# Antibody mutations against a Frog virus 3 sulfhydryl oxidase

A lone tryptophan stood out in this mostly helical site, which mixed methionines and small side chains with arginines and acids. The target was the ERV/ALR domain of the putative FAD-linked sulfhydryl oxidase 088R from Frog virus 3, and the binder was an antibody Fv.

Target: GPFGPSGFGPSMWFTMHSGAAERAIRGGYLTENEKAAWESWLRNLWVCIPCESCRRHYMGIVNAVDFGSVNTGDKVFRLTVDIHNMVNARLNKPHVTLQKAICIY

Starting design: VH: EVQLVQSGAEVKKPGESLKISCKGSGYSSTNYEIGWVRQMPGKGLEWMGDIDPEDSKITYSEKFKVQVTISADKSISTAYLQWSSLKASDTAMYYCARDDDDPFSDLIFAFAYWGQGTLVTVSS VL: DIVMTQTPLSLSVTPGQPASISCRSSQSLLYQYIRASFHWYLQKPGQSPQLLIYKASNRLSGVPDRFSGSGSGTDFTLKISRVEAEDVGVYYCSQYMYELWTFGQGTKVEIK

Structure prediction before any mutation:
């Protein structure tokens, strides 16, 4: 199914990466509202994670993000790839390279 | 208050097995990572591996993954480090350490709490 | 694996003088927008290590404000503005990423 017991399903990753990729294409700096929206959304995605250990791990990742530095679409896209790879590392899944992520999204 | 109490010092001969323990208290959750850190005499700290007792996920340092076994019994809040065949080079102080169990804590992925250490001496 | 390299490995300081310890990681690309879980620990003589600075720059409760951490990417620094006798020990940097922990070699701080 689209959701696994240990993390996000493919649909959530696709949504996250595609949104960030589209913003990266538009260029420029994020507005303050966009920065706040990305930060709030990413910080609260833990509610969508059914596995308690995975939820804690995701929260550890997102609490380490320097959201102040993430002020362009390119940076948001890179951040979403980095988060995805840190989650995949715990789940023993292959990393998605930045180059491969750019091609897909 | 979180406390980690390790089993006592051990004097062993090469080839013997050994299992040392790290018992936690002052918390009710099993949602944390607890790790083992080696310090050889006069040397620095080396991470050996860790375990999440809630889902039994174990991660080993590449250096140590064939040398030791990490396990836990969450019903008694105890983590273990075990050798099947000790070598003289295993002589060291062994610490357990864990991060914070609060999912909102800035101390997740930090060794915020440490045991007192277990000295293992392996002599020929 | 990520290698953490500390400099200097030993430091002898006159009481009241500043001290500075550097820590460099072998990989910088993994930490661009996600701060490494980069921490400083102090191991006083005969004691277990203790967490001093977490997430590069945040002092743990009870740590004096003469300790400050800074850095990002590959280069991190711990500064002690005025070294006191109780600051003697071995300082270790560490990081956590991709389920792996690594420590630096340690920096021994002594009072002259």
């Amino acid at each position: 199914g689209p959701f696994g017991p240990s993390g996000f399903g493919p649909s959530m990753w696709f949504t996250m990466h595609s949104g960030a990729a589209e913003r990266a294409i538009r260029g420029g700096y994020l507005t303050e509202n966009e920065k706040a929206a990305w930060e709030s959304w990413l910080r609260n995605l833990w509610v969508c994670i059914p596995c308690e250990s995975c939820r804690r791990h995701y929260m550890g990742i997102v609490n380490a993000v320097d959201f102040g530095s993430v002020n362009t679409g390119d940076k948001v896209f890179r951040l979403t790839v980095d988060i995805h790879n840190m989650v995949n590392a715990r789940l023993n899944k292959p990393h998605v390279t930045l180059q491969k992520a750019i091609c897909i999204y | 208050e979180v406390q980690l109490v390790q089993s006592g010092a051990e004097v062993k001969k090469p080839g013997e097995s050994l299992k040392i323990s790290c018992k936690g208290s002052g918390y009710s959750s099993t949602n944390y990572e607890i790790g083992w850190v080696r310090q050889m005499p006069g040397k620095g700290l080396e991470w050996m591996g860790d375990i999440d007792p809630e889902d039994s996920k174990i991660t080993y340092s590449e250096k140590f993954k064939v040398q030791v076994t990490i396990s836990a019994d969450k019903s008694i809040s105890t983590a273990y480090l075990q050798w099947s065949s000790l070598k003289a080079s295993d002589t060291a102080m062994y610490y357990c350490a864990r991060d914070d169990d609060d999912p909102f804590s800035d101390l997740i992925f930090a060794f915020a709490y440490w045991g007192q250490g277990t000295l293992v001496t392996v002599s020929s | 694996d990520i290698v953490m390299t500390q400099t200097p490995l030993s430091l002898s300081v006159t009481p009241g003088q500043p001290a500075s310890i550097s820590c460099r990681s072998s990989q910088s690309l993994l930490y661009q927008y996600i701060r490494a879980s980069f921490h400083w620990y102090l191991q006083k003589p005969g004691q277990s290590p203790q967490l001093l600075i977490y997430k590069a720059s945040n002092r743990l409760s009870g740590v004096p404000d003469r300790f400050s951490g800074s850095g990002s990417g590959t280069d991190f620094t711990l500064k002690i503005s005025r070294v006191e006798a109780e600051d003697v020990g071995v300082y270790y940097c560490s990081q956590y990423m991709y389920e792996l922990w690594t420590f630096g070699q340690g920096t021994k701080v002594e009072i002259k």

However believable, all structures and binding effects here were computed, never measured. H: and L: mark the binder's heavy and light chains, numbered sequentially along each chain. Residues without a prefix belong to the target.

## Mutant 1

H:K57→D + H:S105→N + L:Y33→N + L:Y98→Q was predicted to be severely damaging. L:Y33 had rested against V70, K75 and R78, L:Y98 against A89 and H95, and H:K57 against R90. Losing both rings plausibly removed useful packing, but the mutant could not be placed reliably.

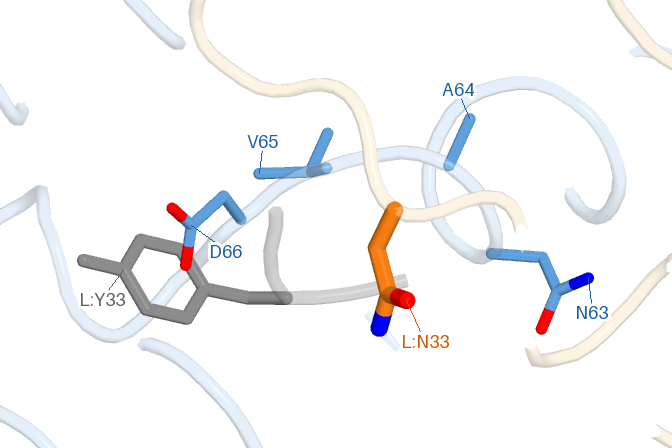
L:Y33→N near N63, A64, V65 and D66, with the old binder overlaid on the new pose, the old side chain gray, the new orange and the target blue. The close-ups each come from a single predicted structure, whose polar contacts are dashed; the text follows the consensus of the predictions, so the two can differ.

## Mutant 2

H:E33→D + L:M97→L + L:Y98→D was predicted to be tolerated without gain, so the start remained the running best. H:D33 formed salt bridges with R56 and R90, which the glutamate had only grazed, while H:D55 lost its bridge to R90. L:D98 traded ring packing for a hydrogen bond to H95. These exchanges may have cancelled out.

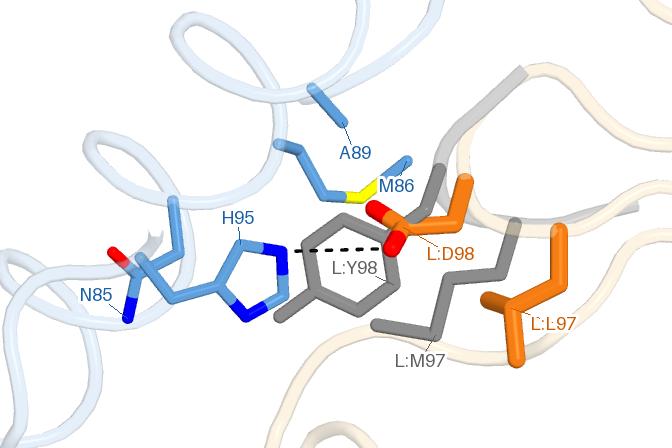
L:Y98→D and L:M97→L, shown with N85, M86, A89 and H95.

## Mutant 3

L:Q32→E + L:Y33→F + L:L60→A + L:W101→Y was favored by the calculation and became the running best. Where glutamine had made no lasting contact, L:E32 paired with R78 and made a backbone hydrogen bond to D82. L:F33 kept the tyrosine's contacts, adding packing on L79 and its own backbone bond to D82. An acid beside arginine and a less polar ring beside leucine offered a likely explanation, since the other mutated positions stayed off the target.

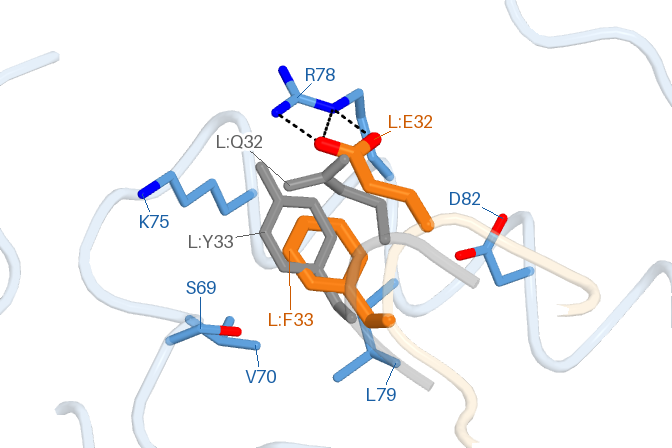
L:Y33→F and L:Q32→E beside V70, K75, R78, L79 and D82.

## Mutant 4

H:E33→I + L:F33→Y + L:R35→K + L:F38→L was expected to hurt badly. Isoleucine could not replace the salt bridges that H:E33 now made with R56 and R90. L:F38 had no stable target contact, though it may have supported its loop. With no trustworthy pose, the cause remained uncertain.

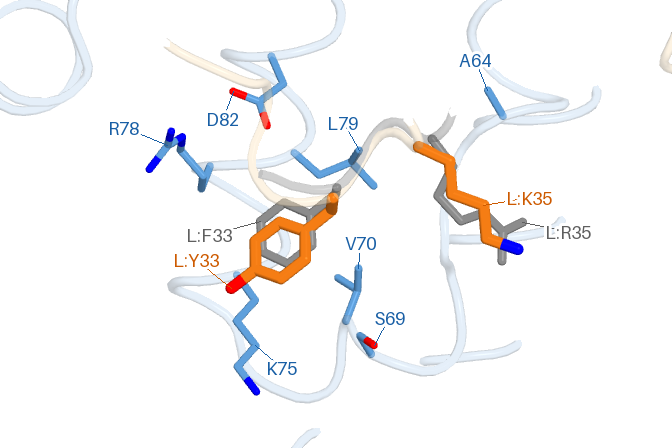
L:F33→Y and L:R35→K, shown with A64, V70, R78 and L79.

## Mutant 5

L:R35→K + L:Y98→D was computed to be favorable and was carried forward. The lysine preserved the backbone bond to A64 and packing on D66, and the aspartate still lay against A89. Nearby, L:Y31 gained packing on H95 and L:I34 moved from V65 to A64, while H:E33 lost its bridge to R90. These small shifts did not clearly explain the gain.

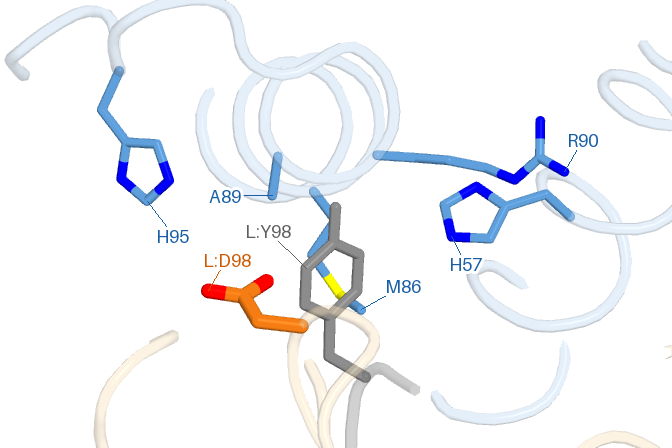
L:Y98→D with H57, M86, A89, R90 and H95.

## Mutant 6

H:E54→G + L:F33→Y + L:M97→W + L:D98→N was strongly disfavored by the calculation. L:Y33 picked up S69 but gave up L79 and the backbone bond to D82, and L:N98 only brushed A89. H:G54 removed a charge conflict with E52, evidently without compensating. The bulky L:W97 found no steady contact and may have crowded neighboring loops.

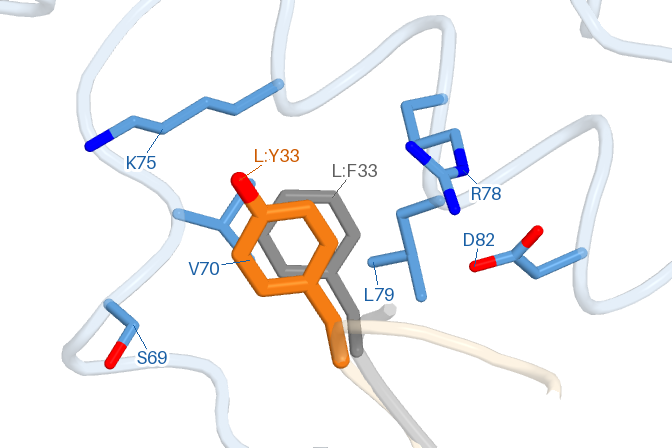
L:F33→Y among S69, V70, K75, R78, L79 and D82.

## Mutant 7

H:E54→D + L:E32→D was predicted to be highly damaging. L:D32 still paired with R78, but the shorter side chain put its charge close to D82. H:D54 remained near E52 and gained a hydrogen bond to S53. Repulsion from D82 was a reasonable suspect, although the contacts hardly accounted for so large a drop.

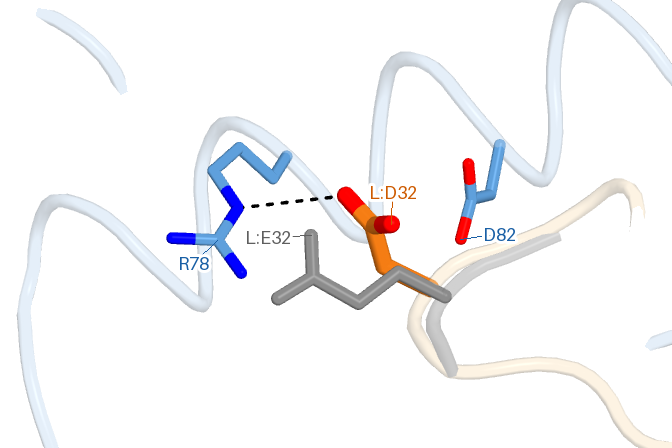
L:E32→D beside R78 and D82.

## Mutant 8

H:E33→D + H:S105→T + L:Y31→K + L:F33→M was computed to be very unfavorable. L:Y31 had covered D82, N85, M86 and H95, while L:F33 had covered V70, K75, R78 and L79. Flexible chains probably substituted poorly for these flat rings, though no dependable pose emerged to confirm it.

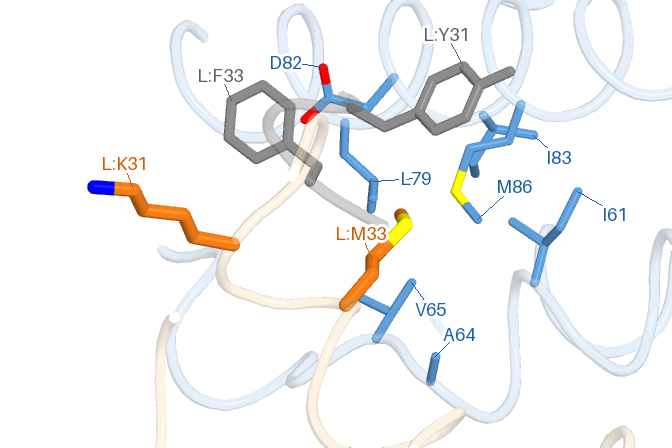
L:F33→M and L:Y31→K near A64, L79, D82 and M86, with the old binder overlaid on the new pose.

## Mutant 9

H:D106→E + H:I108→Q + L:S37→F was expected to help, and it replaced mutant 5 as the running best. H:I108 had simply leaned on R56, whereas glutamine packed against R56 and G60 and hydrogen-bonded to their backbones. L:F37 reached the nonpolar A64 and M86, which serine had not engaged. Either gain could have mattered, while H:E106, like the aspartate before it, made no persistent contact.

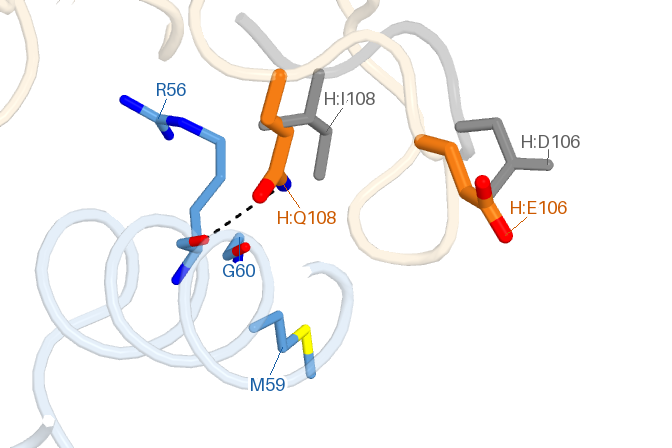
H:I108→Q and H:D106→E, shown with R56, M59 and G60.

## Mutant 10

For L:F33→Y + L:K35→R, the computed effect was unfavorable. Tyrosine kept the phenylalanine's contacts and added S69. Arginine gained a salt bridge with D66 but stopped packing on A64. The contacts gave no clear reason for the decline, though stripping water from polar groups can cost more than their new interactions repay.

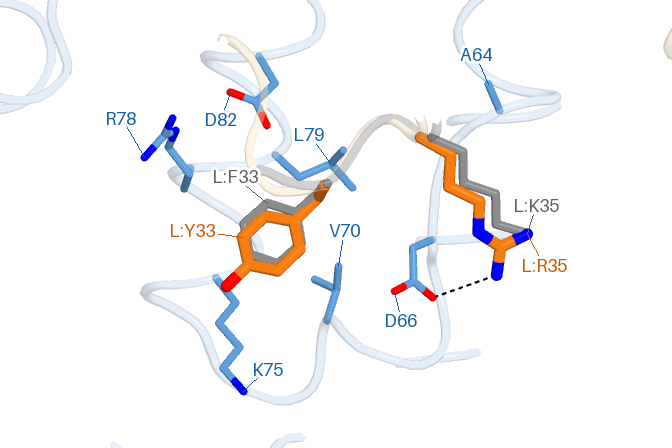
L:F33→Y and L:K35→R with A64, D66, V70, R78 and L79.

## Mutant 11

H:N31→Y + H:D52→G + H:Q108→E + L:D98→R was heavily disfavored by the calculation. Glycine erased the links from H:D52 to S53, R56 and R90. H:E108, whose carboxylate could not donate hydrogen bonds to backbone carbonyls, bonded to N63 instead, and L:R98 lost hold of A89 and H95. Any of these losses could have contributed.

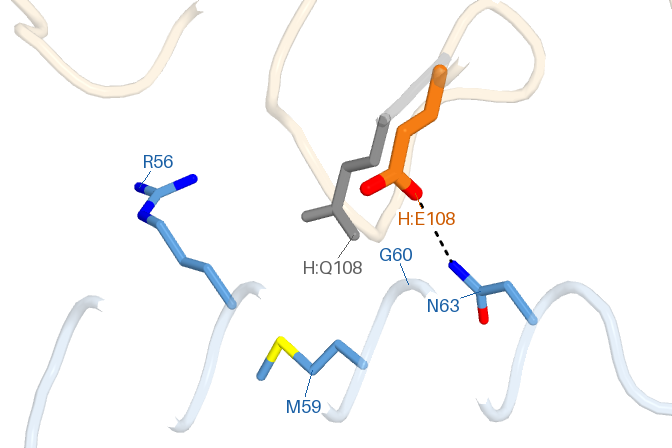
H:Q108→E near R56, M59, G60 and N63.

## Mutant 12

With H:E33→D + H:E54→H + H:D102→N + H:Q108→D, the predicted effect was neutral, and the running best stood. H:D33 kept the bridge to R90, while H:D108 lost the glutamine's contacts. That loss may have been offset by H:H54, which relieved the conflict with E52 and touched F3, and by a backbone hydrogen bond between H:N102 and R56.

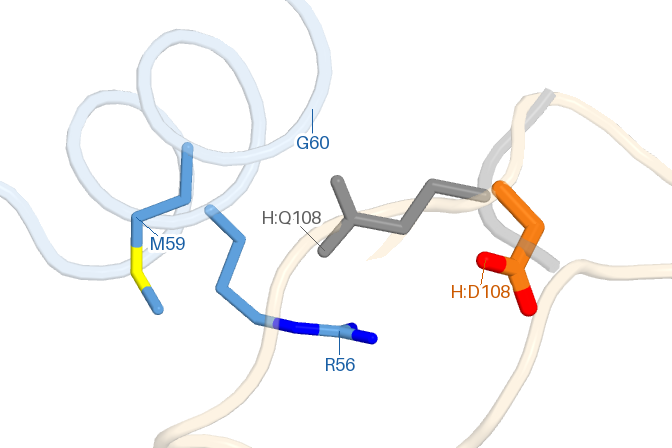
H:Q108→D with R56, M59 and G60.

## Mutant 13

H:Y32→W + L:Y31→E + L:E32→D + L:I34→K was expected to hurt greatly. The binder shifted, L:E31 lost the tyrosine's contacts, and L:D32 no longer paired with R78. L:I34 had nestled among I61, A64, D82 and M86, of which lysine retained only M86. Charged side chains probably suited these packing positions poorly.

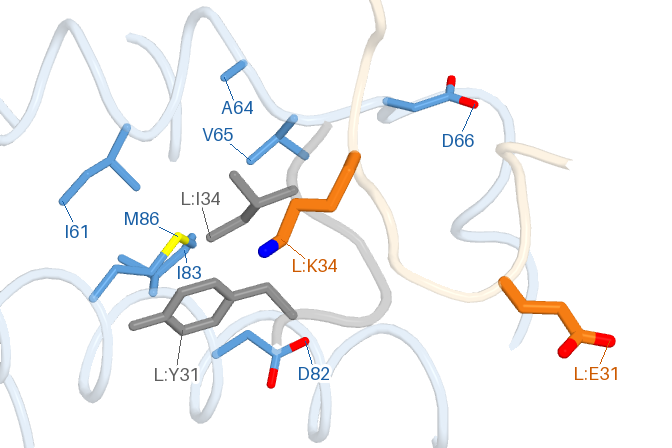
L:I34→K and L:Y31→E, shown with I61, A64, D82 and M86.

## Mutant 14

L:D98→N + L:E99→P was predicted to be tolerated but no better, and was not kept. The original acids' hydrogen bonds to H95 and H57 disappeared, along with close packing on A89 and R90. New bonds from H:N31 to R56 and from H:D52 to H57 may have compensated.

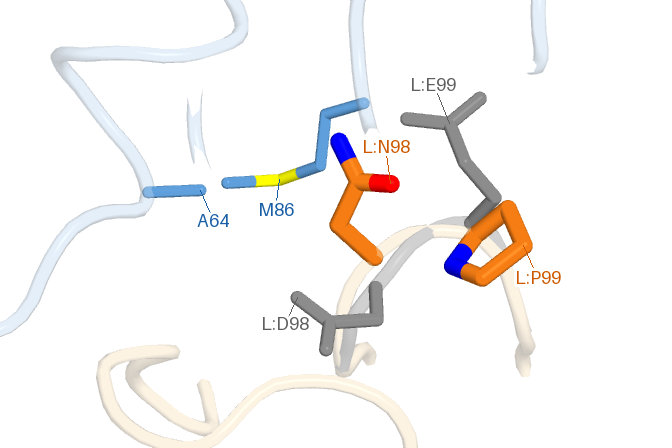
L:D98→N and L:E99→P near A64 and M86, with the old binder overlaid on the new pose.

## What the predictions favored

Mutant 9, which also carried the mutations of mutants 3 and 5, was best overall. It was predicted to be far better than the start, with a confidently modelled interface.

Final design: VH: EVQLVQSGAEVKKPGESLKISCKGSGYSSTNYEIGWVRQMPGKGLEWMGDIDPEDSKITYSEKFKVQVTISADKSISTAYLQWSSLKASDTAMYYCARDDDDPFSELQFAFAYWGQGTLVTVSS VL: DIVMTQTPLSLSVTPGQPASISCRSSQSLLYEFIKAFFHWYLQKPGQSPQLLIYKASNRASGVPDRFSGSGSGTDFTLKISRVEAEDVGVYYCSQYMDELYTFGQGTKVEIK

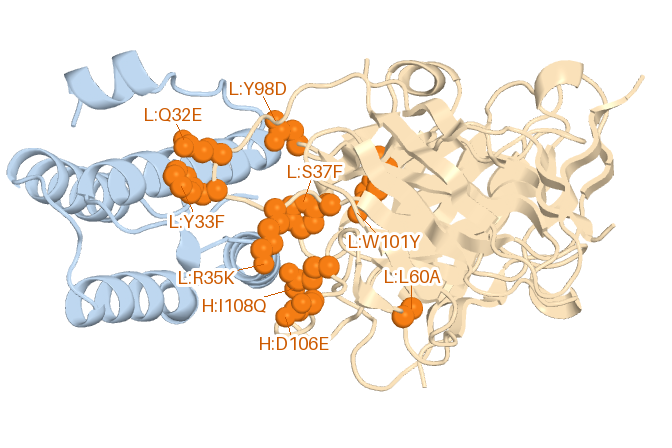
The final complex, with the target pale blue, the binder pale orange and side chains differing from the start as orange spheres.

Every mutant combined mutations, so preferences at single positions remained inferences. In the first light-chain loop, the predictions favored broad packing: L:F33 against V70 and L79, nonpolar L:I34 and L:F37 over A64 and M86, and L:Y31 against M86 and H95. L:E32 supplied a long acid for R78, and L:K35 held the backbone of A64.

On the heavy chain, they favored acids facing R56 and R90 (H:E33, H:D52 and H:D55), the hydrogen-bond donor H:Q108 at the backbone of R56 and G60, and the rings of H:F104 on W46 and M59 and H:F109 on H57 and G60. L:D98 and L:E99 appeared more negotiable.

The predictions argued against combinations that replaced the light-chain loop's packing residues with small or charged ones, shortened the acid beside D82, removed acids facing the arginines, or returned L:F33 to tyrosine.